Fitting a minibinder to a bS18 acetyltransferase

Exposed tryptophans and aliphatic side chains share this site with several carboxylates. A binder has to cover the greasy patches while repaying any charged group it takes out of water. The target is a [ribosomal protein bS18]-alanine N-acetyltransferase from an unclassified Candidatus Epulonipiscium, and the binder has 73 residues. All structures and outcomes here are model predictions, with no experimental test behind them.

Target sequence: MNIRRAIVLDADDIYQVETKSFSASWSYNSIKADLVNPIAYYWVATIGSTLVGYAGFWKVLDEAEVTNVAVLPNFRNKRIGQTLVNTMLSYCKTADVNYISLEVRESNKIARNIYERLGFAVQNIRKNYYTDPKENALIMFKNFI

Starting binder: MRARVVYEGEELDSIEIPPDSGRAERLLRFLVLRLAYLIDIDAKLSDIKVDRDEENNMLLVTVKDKEFYVFLD

Modelled complex:
């Protein structure tokens, strides 16, 4: 498994991961635009020549928010998502980020456990934030102080 | 979908955003914060409030006392 910064040429493969991971996915054009967005920072995970996952965040000054963490269904339970998040967190430490936040489905116990082990803590609940199905979001923060 | 960000009658930015309203609002908070910084408005994410005007397909993004109008295509 290899982790590297995303490039705009990854857009097709990132879109495939996105659509296989979420019912309410970003459009191809939205993904392509965010890959060149100056506030956005993206990484991809590859196994051989296959892009199997991606993750990223937005940052303005010292504040950041995870945009997405997604792994192809057939490649889950191989620590790919955790490795992508660790890579983002390591970057944040060098970029003077004070904190990074994320949203996660309340029912997603696997992701919540991973984020808690990585130093995220629940700070808020946003009722009915998700659709298809309707569900609360937990808002989790990690501080880098 | 395209979002055109207007401040004091001038378009500051136009960007492709996801059609999903939740992700769109998240991105727009960060976009407007960056734009506020570029025009010397000192602000944090906690200073940003988003109000929807579904009739006009528009968002009002308020940074403290400054109003940014976001028109959706």
């Amino acid at each position: 498994m290899n982790i590297r910064r995303a490039i705009v040429l990854d857009a097709d493969d990132i879109y495939q991961v996105e659509t296989k991971s979420f019912s309410a996915s970003w459009s191809y054009n939205s993904i392509k635009a965010d890959l060149v967005n100056p506030i956005a920072y993206y990484w991809v995970a590859t196994i051989g020549s296959t892009l199997v996952g991606y993750a990223g965040f937005w940052k303005v000054l010292d504040e950041a928010e995870v945009t997405n963490v997604a792994v192809l269904p057939n490649f889950r339970n191989k620590r790919i998502g955790q490795t992508l998040v660790n890579t983002m967190l390591s970057y944040c430490k060098t970029a003077d980020v004070n904190y990074i936040s994320l949203e996660v489905r309340e029912s997603n116990k696997i992701a919540r456990n991973i984020y808690e082990r990585l130093g995220f803590a629940v700070q808020n609940i946003r009722k009915n934030y998700y659709t298809d199905p309707k569900e609360n979001a937990l808002i989790m923060f990690k501080n880098f102080i | 979908m395209r979002a055109r960000v207007v401040y004091e009658g001038e378009e500051l930015d136009s960007i492709e955003i996801p059609p999903d309203s939740g992700r769109a609002e998240r991105l727009l908070r960060f976009l407007v914060l960056r734009l506020a910084y570029l025009i010397d408005i000192d602000a944090k994410l906690s200073d940003i409030k988003v109000d929807r005007d579904e009739e006009n397909n528009m968002l009002l993004v308020t940074v403290k006392d400054k109003e940014f109008y976001v028109f959706l295509d």

Each trial makes swaps in the binder and is compared with the running best, initially the starting design.

Problem: What happens with R26->A in the binder's first helix and L45->R in a loop?

Solution: The pair ranks far lower, and no reliable pose emerges. Binder R26 packed on target W58, formed salt bridges with E65 and E103, and hydrogen bonded to the V66 backbone. Binder L45 met target E63, partly through a backbone hydrogen bond. Alanine cannot replace arginine's charge or reach, though either swap could contribute.

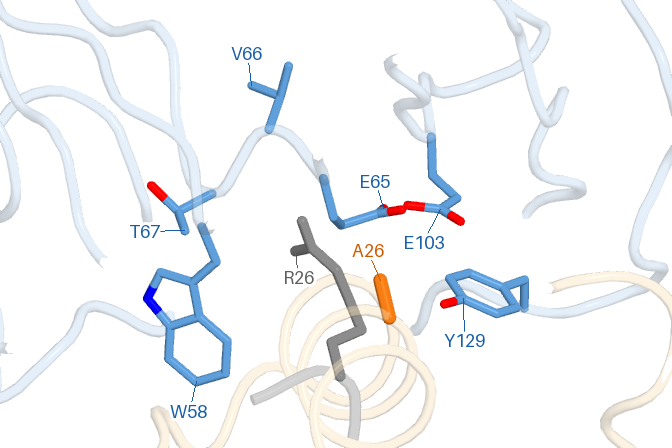
R26->A near target W58, E65 and E103, with the old side chain gray, the new one orange and target residues blue. These views use one predicted model apiece and draw its polar contacts as dashes; the text goes by what most predictions agree on, which may be fewer bonds.

Problem: How do L27->F and F30->W, both in the first helix, fare?

Solution: They are predicted to weaken binding. Both positions still touch target W58, and binder W30 keeps the phenylalanine's other contacts while adding a hydrogen bond to target E65. Further polar contacts appear elsewhere, so the contacts do not explain the decline.

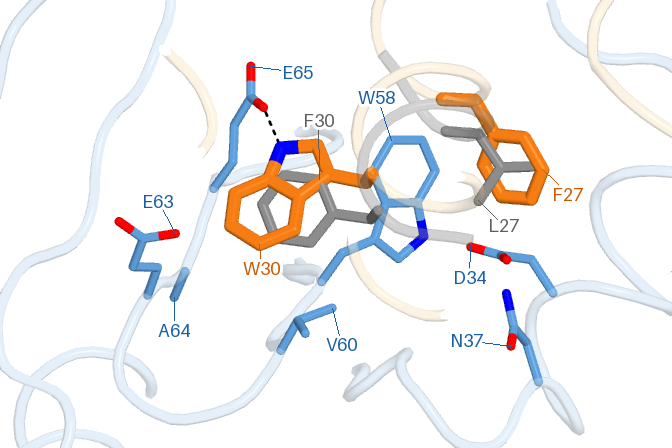
F30->W and L27->F with target W58, V60 and E65.

Problem: What does R34->I do in the same helix?

Solution: It is predicted to be severely damaging. Binder R34 lay against target P38, I39 and V60, whereas the variant has no dependable placement. Isoleucine matches that patch in greasiness, but its short, branched shape may lack the necessary reach.

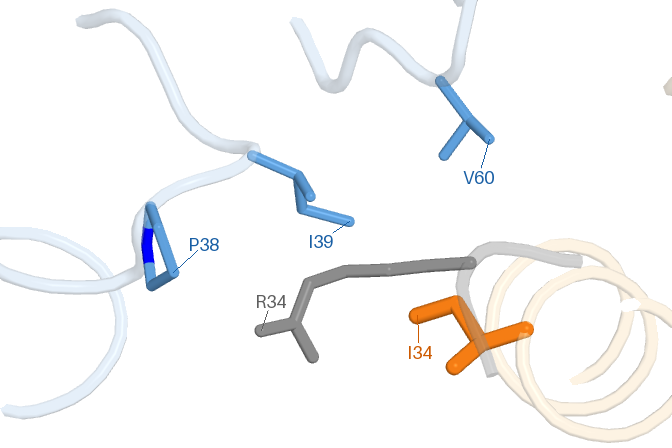
R34->I beside target P38, I39 and V60.

Problem: Does P19->H, in the loop before that helix, matter?

Solution: It is predicted to be tolerated, leaving the rank about level. The proline only grazed target S30 and the histidine finds no lasting partner, so little seems to be at stake.

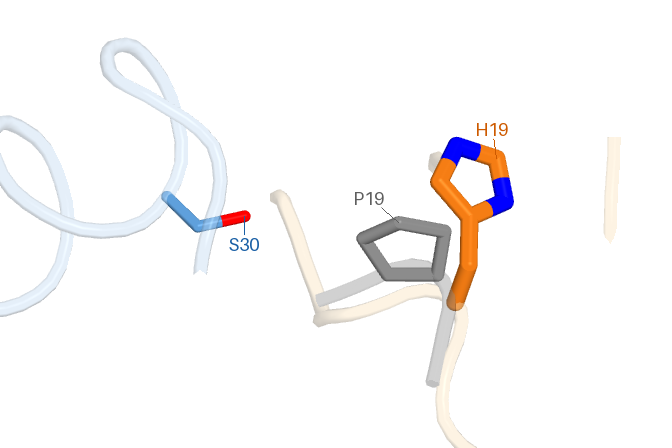
P19->H near target S30.

Problem: What follows from F30->Q with Y37->G, farther along the helix?

Solution: Predicted binding diminishes sharply, and the pose becomes uncertain. Binder F30 covered target W58, K59, V60, A64 and E65, while binder Y37 rested on target L61. Both rings disappear, and glycine may also loosen the helix.

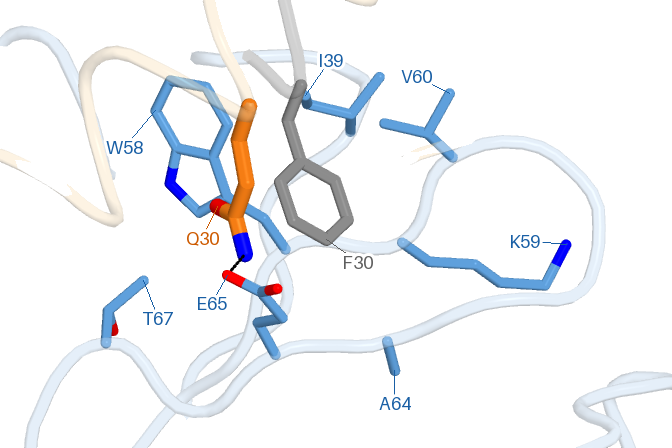
F30->Q with target W58, V60 and E65.

Problem: How does E16->Q fare in the binder's second strand?

Solution: The rank is essentially unchanged. Glutamate touched target N29, S30 and A33, while glutamine makes no persistent contact. Neither the charge nor that packing appears essential.

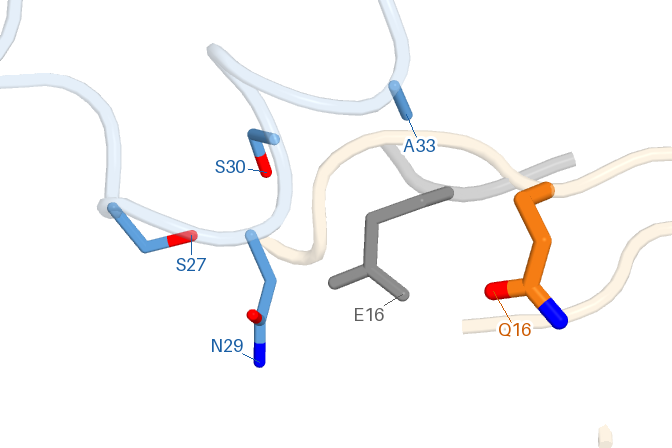
E16->Q near target N29, S30 and A33.

Problem: What about E16->N together with F30->Y?

Solution: This variant ranks lower and cannot be placed with confidence. Asparagine shortens the side chain facing target N29 and S30, and tyrosine adds a hydroxyl to the ring that covered target W58 and V60. Burying that hydroxyl could be costly, but the swaps are not separated.

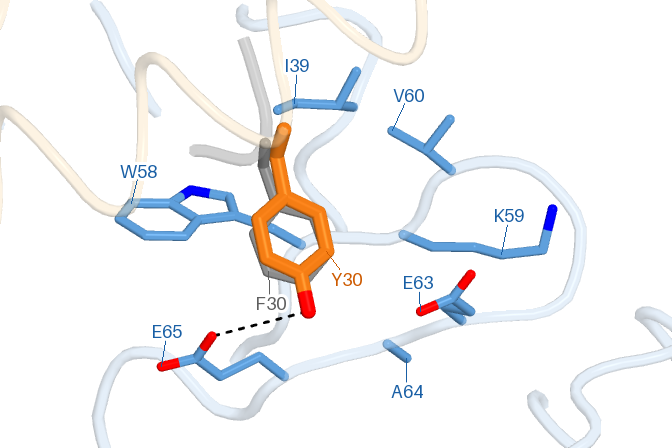
F30->Y with target W58, V60 and E65.

Problem: What comes of R34->Y in the helix and K44->R in a loop?

Solution: The pair is predicted to be advantageous, and both swaps enter the running best. Binder Y34 keeps target P38 and I39 but gives up V60. Binder K44 only brushed target D62 and E63, whereas R44 forms salt bridges with both. A flat ring plausibly suits the proline, and arginine's broad charged tip suits neighboring carboxylates, though neither swap can claim the gain alone.

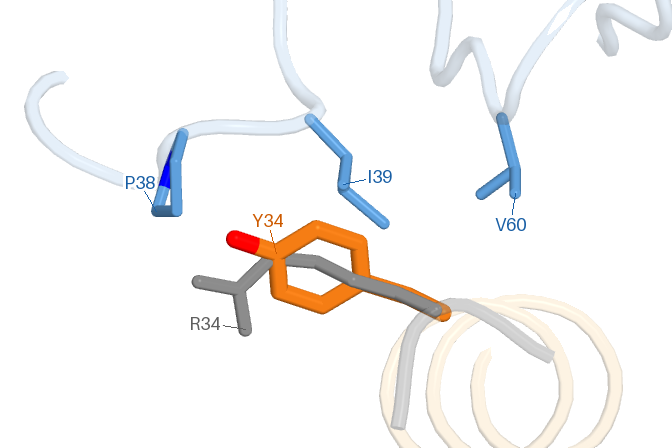
R34->Y beside target P38, I39 and V60.

Problem: How does the design respond to R26->E and F30->K?

Solution: It ranks far lower, with no trustworthy pose. Binder R26 paired with target E65 and E103, which glutamate would probably repel. Lysine meanwhile puts a charge where a ring covered target W58 and A64.

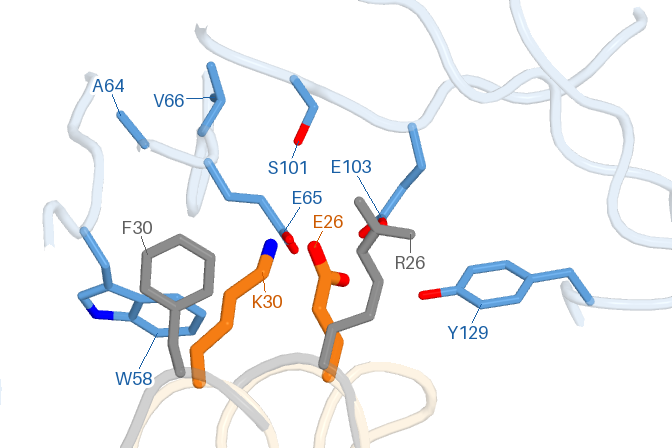
F30->K and R26->E, laid onto the earlier design's pose, with target W58, E65 and E103.

Problem: What is the effect of L27->Y with F30->L?

Solution: Together they are predicted to weaken binding greatly. Binder position 27 leaves target W58 for W26 and T67, hydrogen bonding to the T67 backbone. Binder L30 keeps target W58 and E65 but loses E63 and A64. The new hydrogen bond may be poor compensation for thinner coverage around W58.

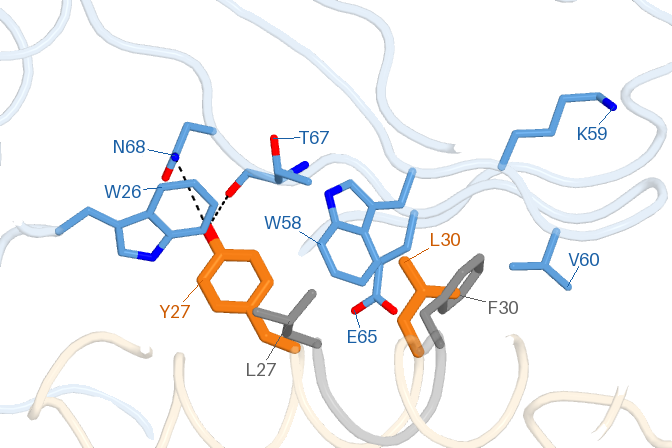
F30->L and L27->Y with target W26, W58, E65 and T67.

Problem: Where do E16->K and L27->I leave the design?

Solution: It ranks lower. Binder K16 lets go of target N29 and S30, while I27 stays on target W58. Glutamine lost that same strand contact without penalty, so the reversed charge or isoleucine's branching within a helix is a likelier cause.

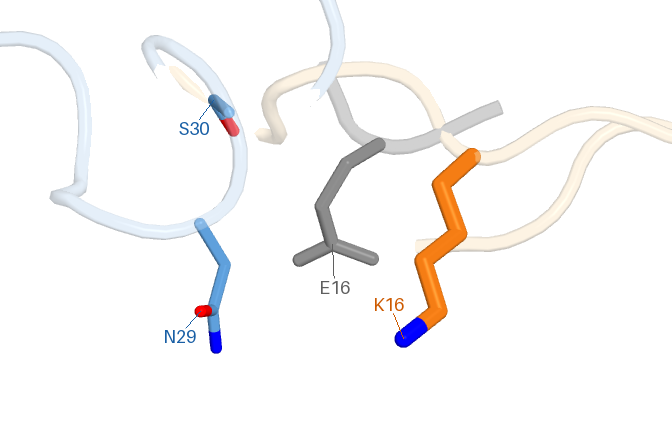
E16->K near target N29 and S30.

Problem: What if E16->I accompanies F30->L?

Solution: The combination is predicted to be damaging. Binder I16 holds target S30 but not N29, and L30 trades target E63 and A64 for V60. Binder Y34 also slips off target P38, and R44 packs less against target E63, suggesting a small shift across the interface.

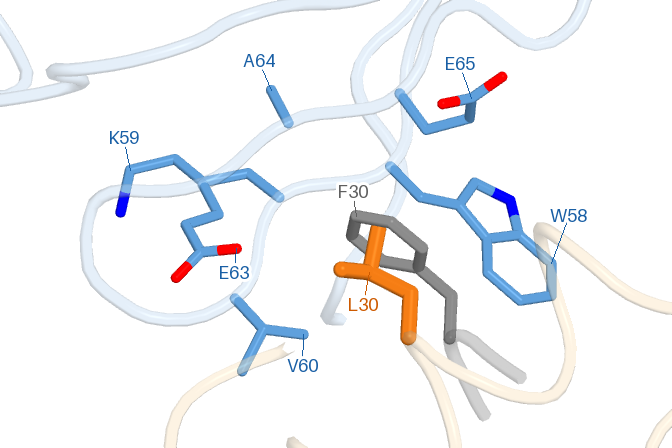
F30->L with target W58, V60, A64 and E65.

Problem: How do P18->V in the loop and L33->E in the helix perform?

Solution: They rank much lower, and the pose is unresolved. Binder P18 rested on target W26, and binder L33 on target V60. Valine gives up proline's rigid ring, while glutamate brings a charge to a greasy contact. Either could be responsible.

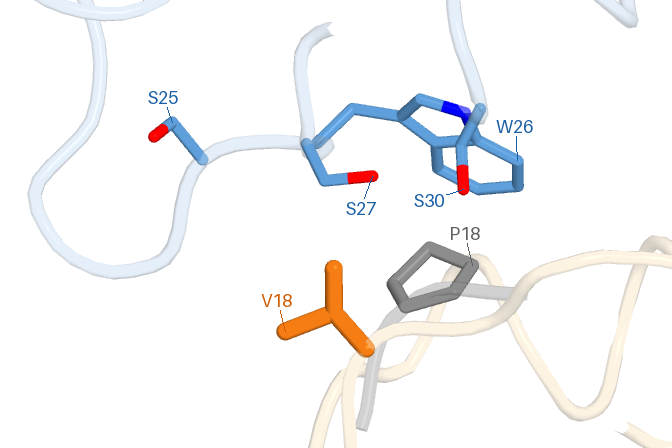
P18->V near target S25, W26 and S30.

Problem: What does L27->R do on its own?

Solution: It is predicted to diminish binding. Arginine keeps leucine's contact with target W58 and adds a salt bridge to E65 and a hydrogen bond to the T67 backbone. Those gains do not explain the result, though removing water from another charge beside binder R26 may cost more than it returns.

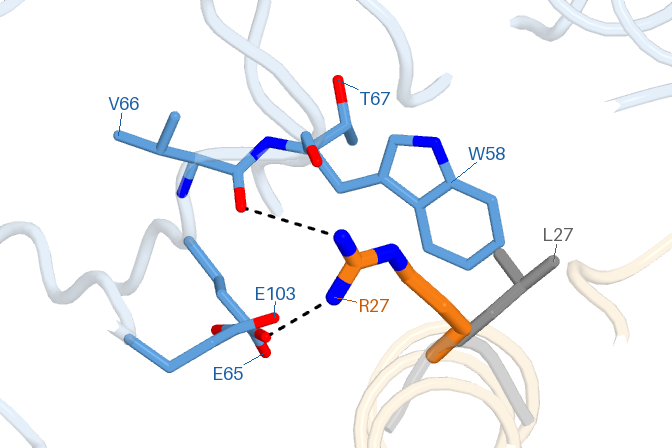
L27->R with target W58, E65 and T67.

Problem: And L27->A?

Solution: Alanine ranks below leucine. It still touches target W58, but offers less surface. Together with the arginine result, this suggests that the position favors a medium-sized nonpolar side chain.

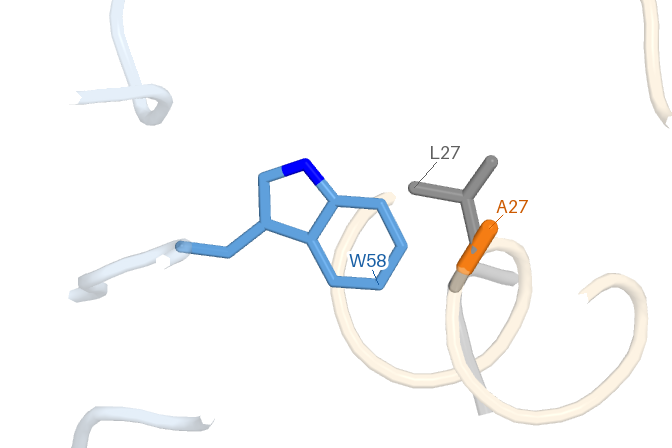
L27->A beside target W58.

Problem: What does L31->N change in the first helix?

Solution: It is predicted to strengthen binding and joins the running best. Leucine had no stable target contact, whereas asparagine lightly touches target N37 and I39. Binder E16 also regains target A33. A small amide may suit this partly polar edge, although such light contacts explain little.

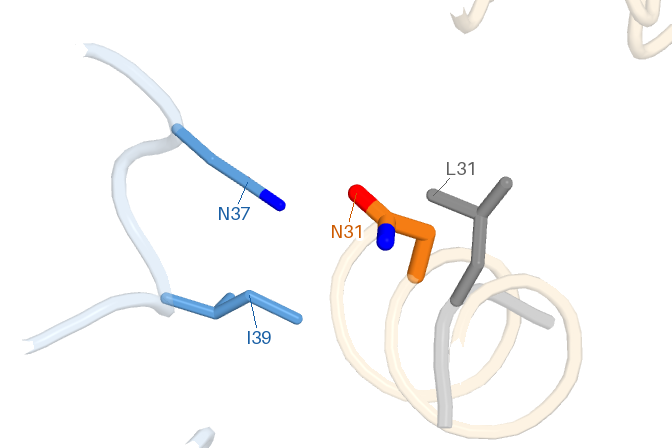
L31->N near target N37 and I39.

Problem: How do R23->E, early in the helix, and D73->Q, at the C terminus, fare?

Solution: The pair is predicted to boost binding substantially, and both swaps are carried forward. Binder position 23 gives up a salt bridge to target E18 and a hydrogen bond to the A24 backbone. It stays against target W26 and now hydrogen bonds to it, as a carboxylate can with an indole NH.

Binder P19 and D20 settle onto target W26 and S25, and binder N31 hydrogen bonds to target N37. Binder R26 packs less against target E65 and E103 but keeps its salt bridges. Position 73 has no steady target contact before or after, making R23->E the likelier contributor, though it is not tried alone.

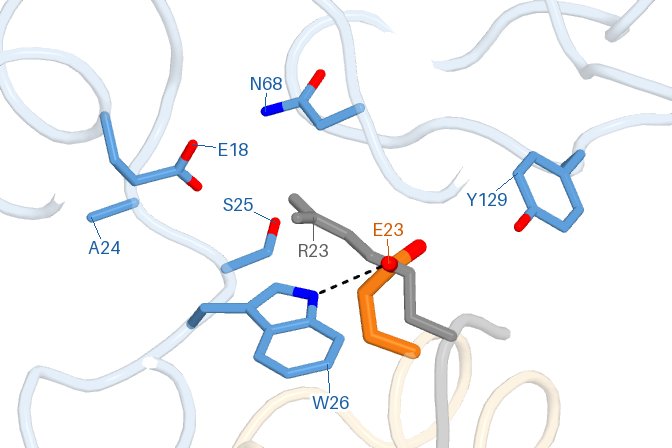
R23->E with target E18, A24 and W26.

Problem: What is the result of R26->H?

Solution: A steep fall in rank. Histidine hydrogen bonds to target E65, E103 and R126, but loses arginine's salt bridges and its contacts with W58 and the V66 backbone. The binder loop at positions 18 to 20 also sheds contacts. Shorter and mostly neutral, histidine seems unable to anchor the helix as arginine does.

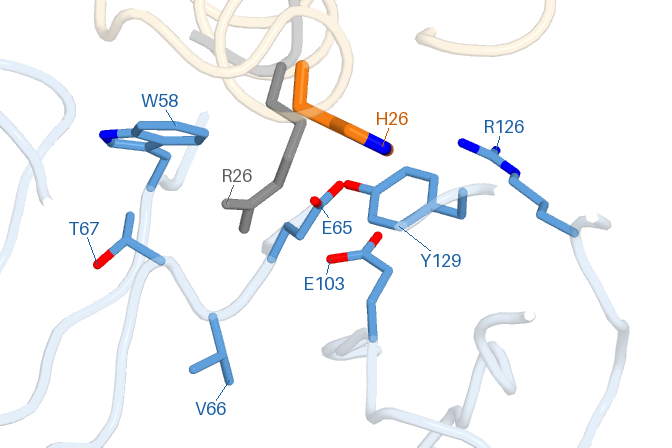
R26->H with target W58, E65, E103 and R126.

Problem: What happens when G22->P is combined with L27->F?

Solution: Predicted binding weakens greatly. Binder P22 reaches target Y129, where glycine had no regular partner, and F27 stays on target W58. Other contacts form along the helix, but binder E16 leaves target N29 and S30, and binder P18 leaves S30 too. A stiffer backbone or a bulkier side chain may tilt the binder.

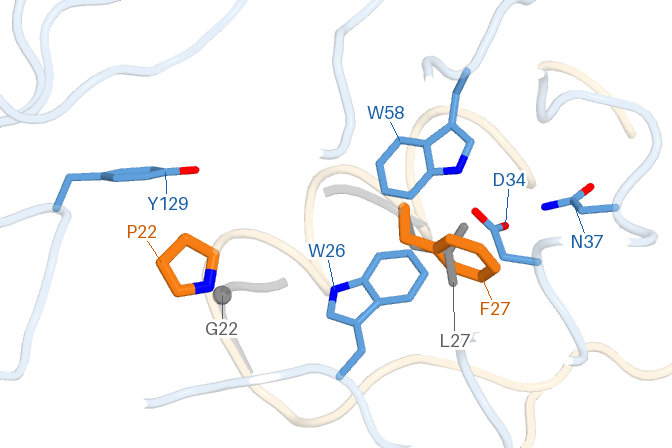
L27->F and G22->P with target W26, W58 and Y129.

The best design overall carries R23->E, L31->N, R34->Y, K44->R and D73->Q. It ranks far higher than the start, and its interface is predicted with confidence.

Final binder: MRARVVYEGEELDSIEIPPDSGEAERLLRFNVLYLAYLIDIDARLSDIKVDRDEENNMLLVTVKDKEFYVFLQ

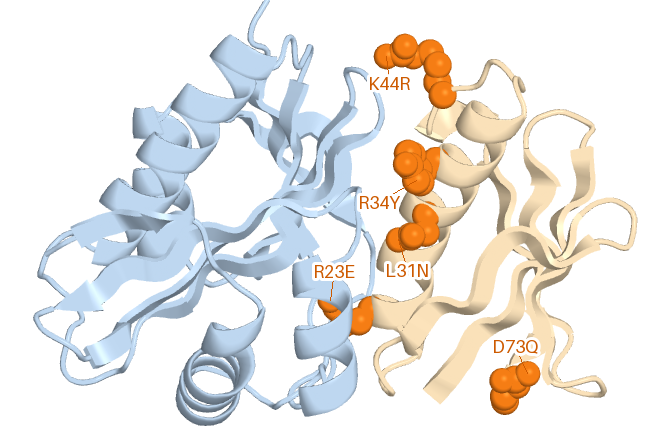
The final complex, with the target pale blue, the binder pale orange and side chains that differ from the start as orange spheres.

The predictions favor a helix anchored around target W58 and its acidic neighbors. Binder position 26 calls for arginine to reach target E65 and E103, and position 27 for leucine against W58. Phenylalanine looks best at 30, although every alternative there comes with a second swap. Binder L33 and Y37 cover target V60 and L61, again with support only from paired swaps.

Around that center, the favored design places tyrosine at binder position 34 against target P38 and I39, asparagine at 31 beside target N37, and arginine at 44 against target D62 and E63, next to the backbone hydrogen bond from binder L45. Binder E23 and the proline-rich loop before it engage target W26. Glutamine at binder position 16 and histidine at 19 are tolerated where tried.

The predictions argue against shortening or neutralizing binder R26, shrinking L27 or making it positive, and using isoleucine at 34. They also caution against chasing extra polar contacts near target W58, since several variants gain them and still rank lower.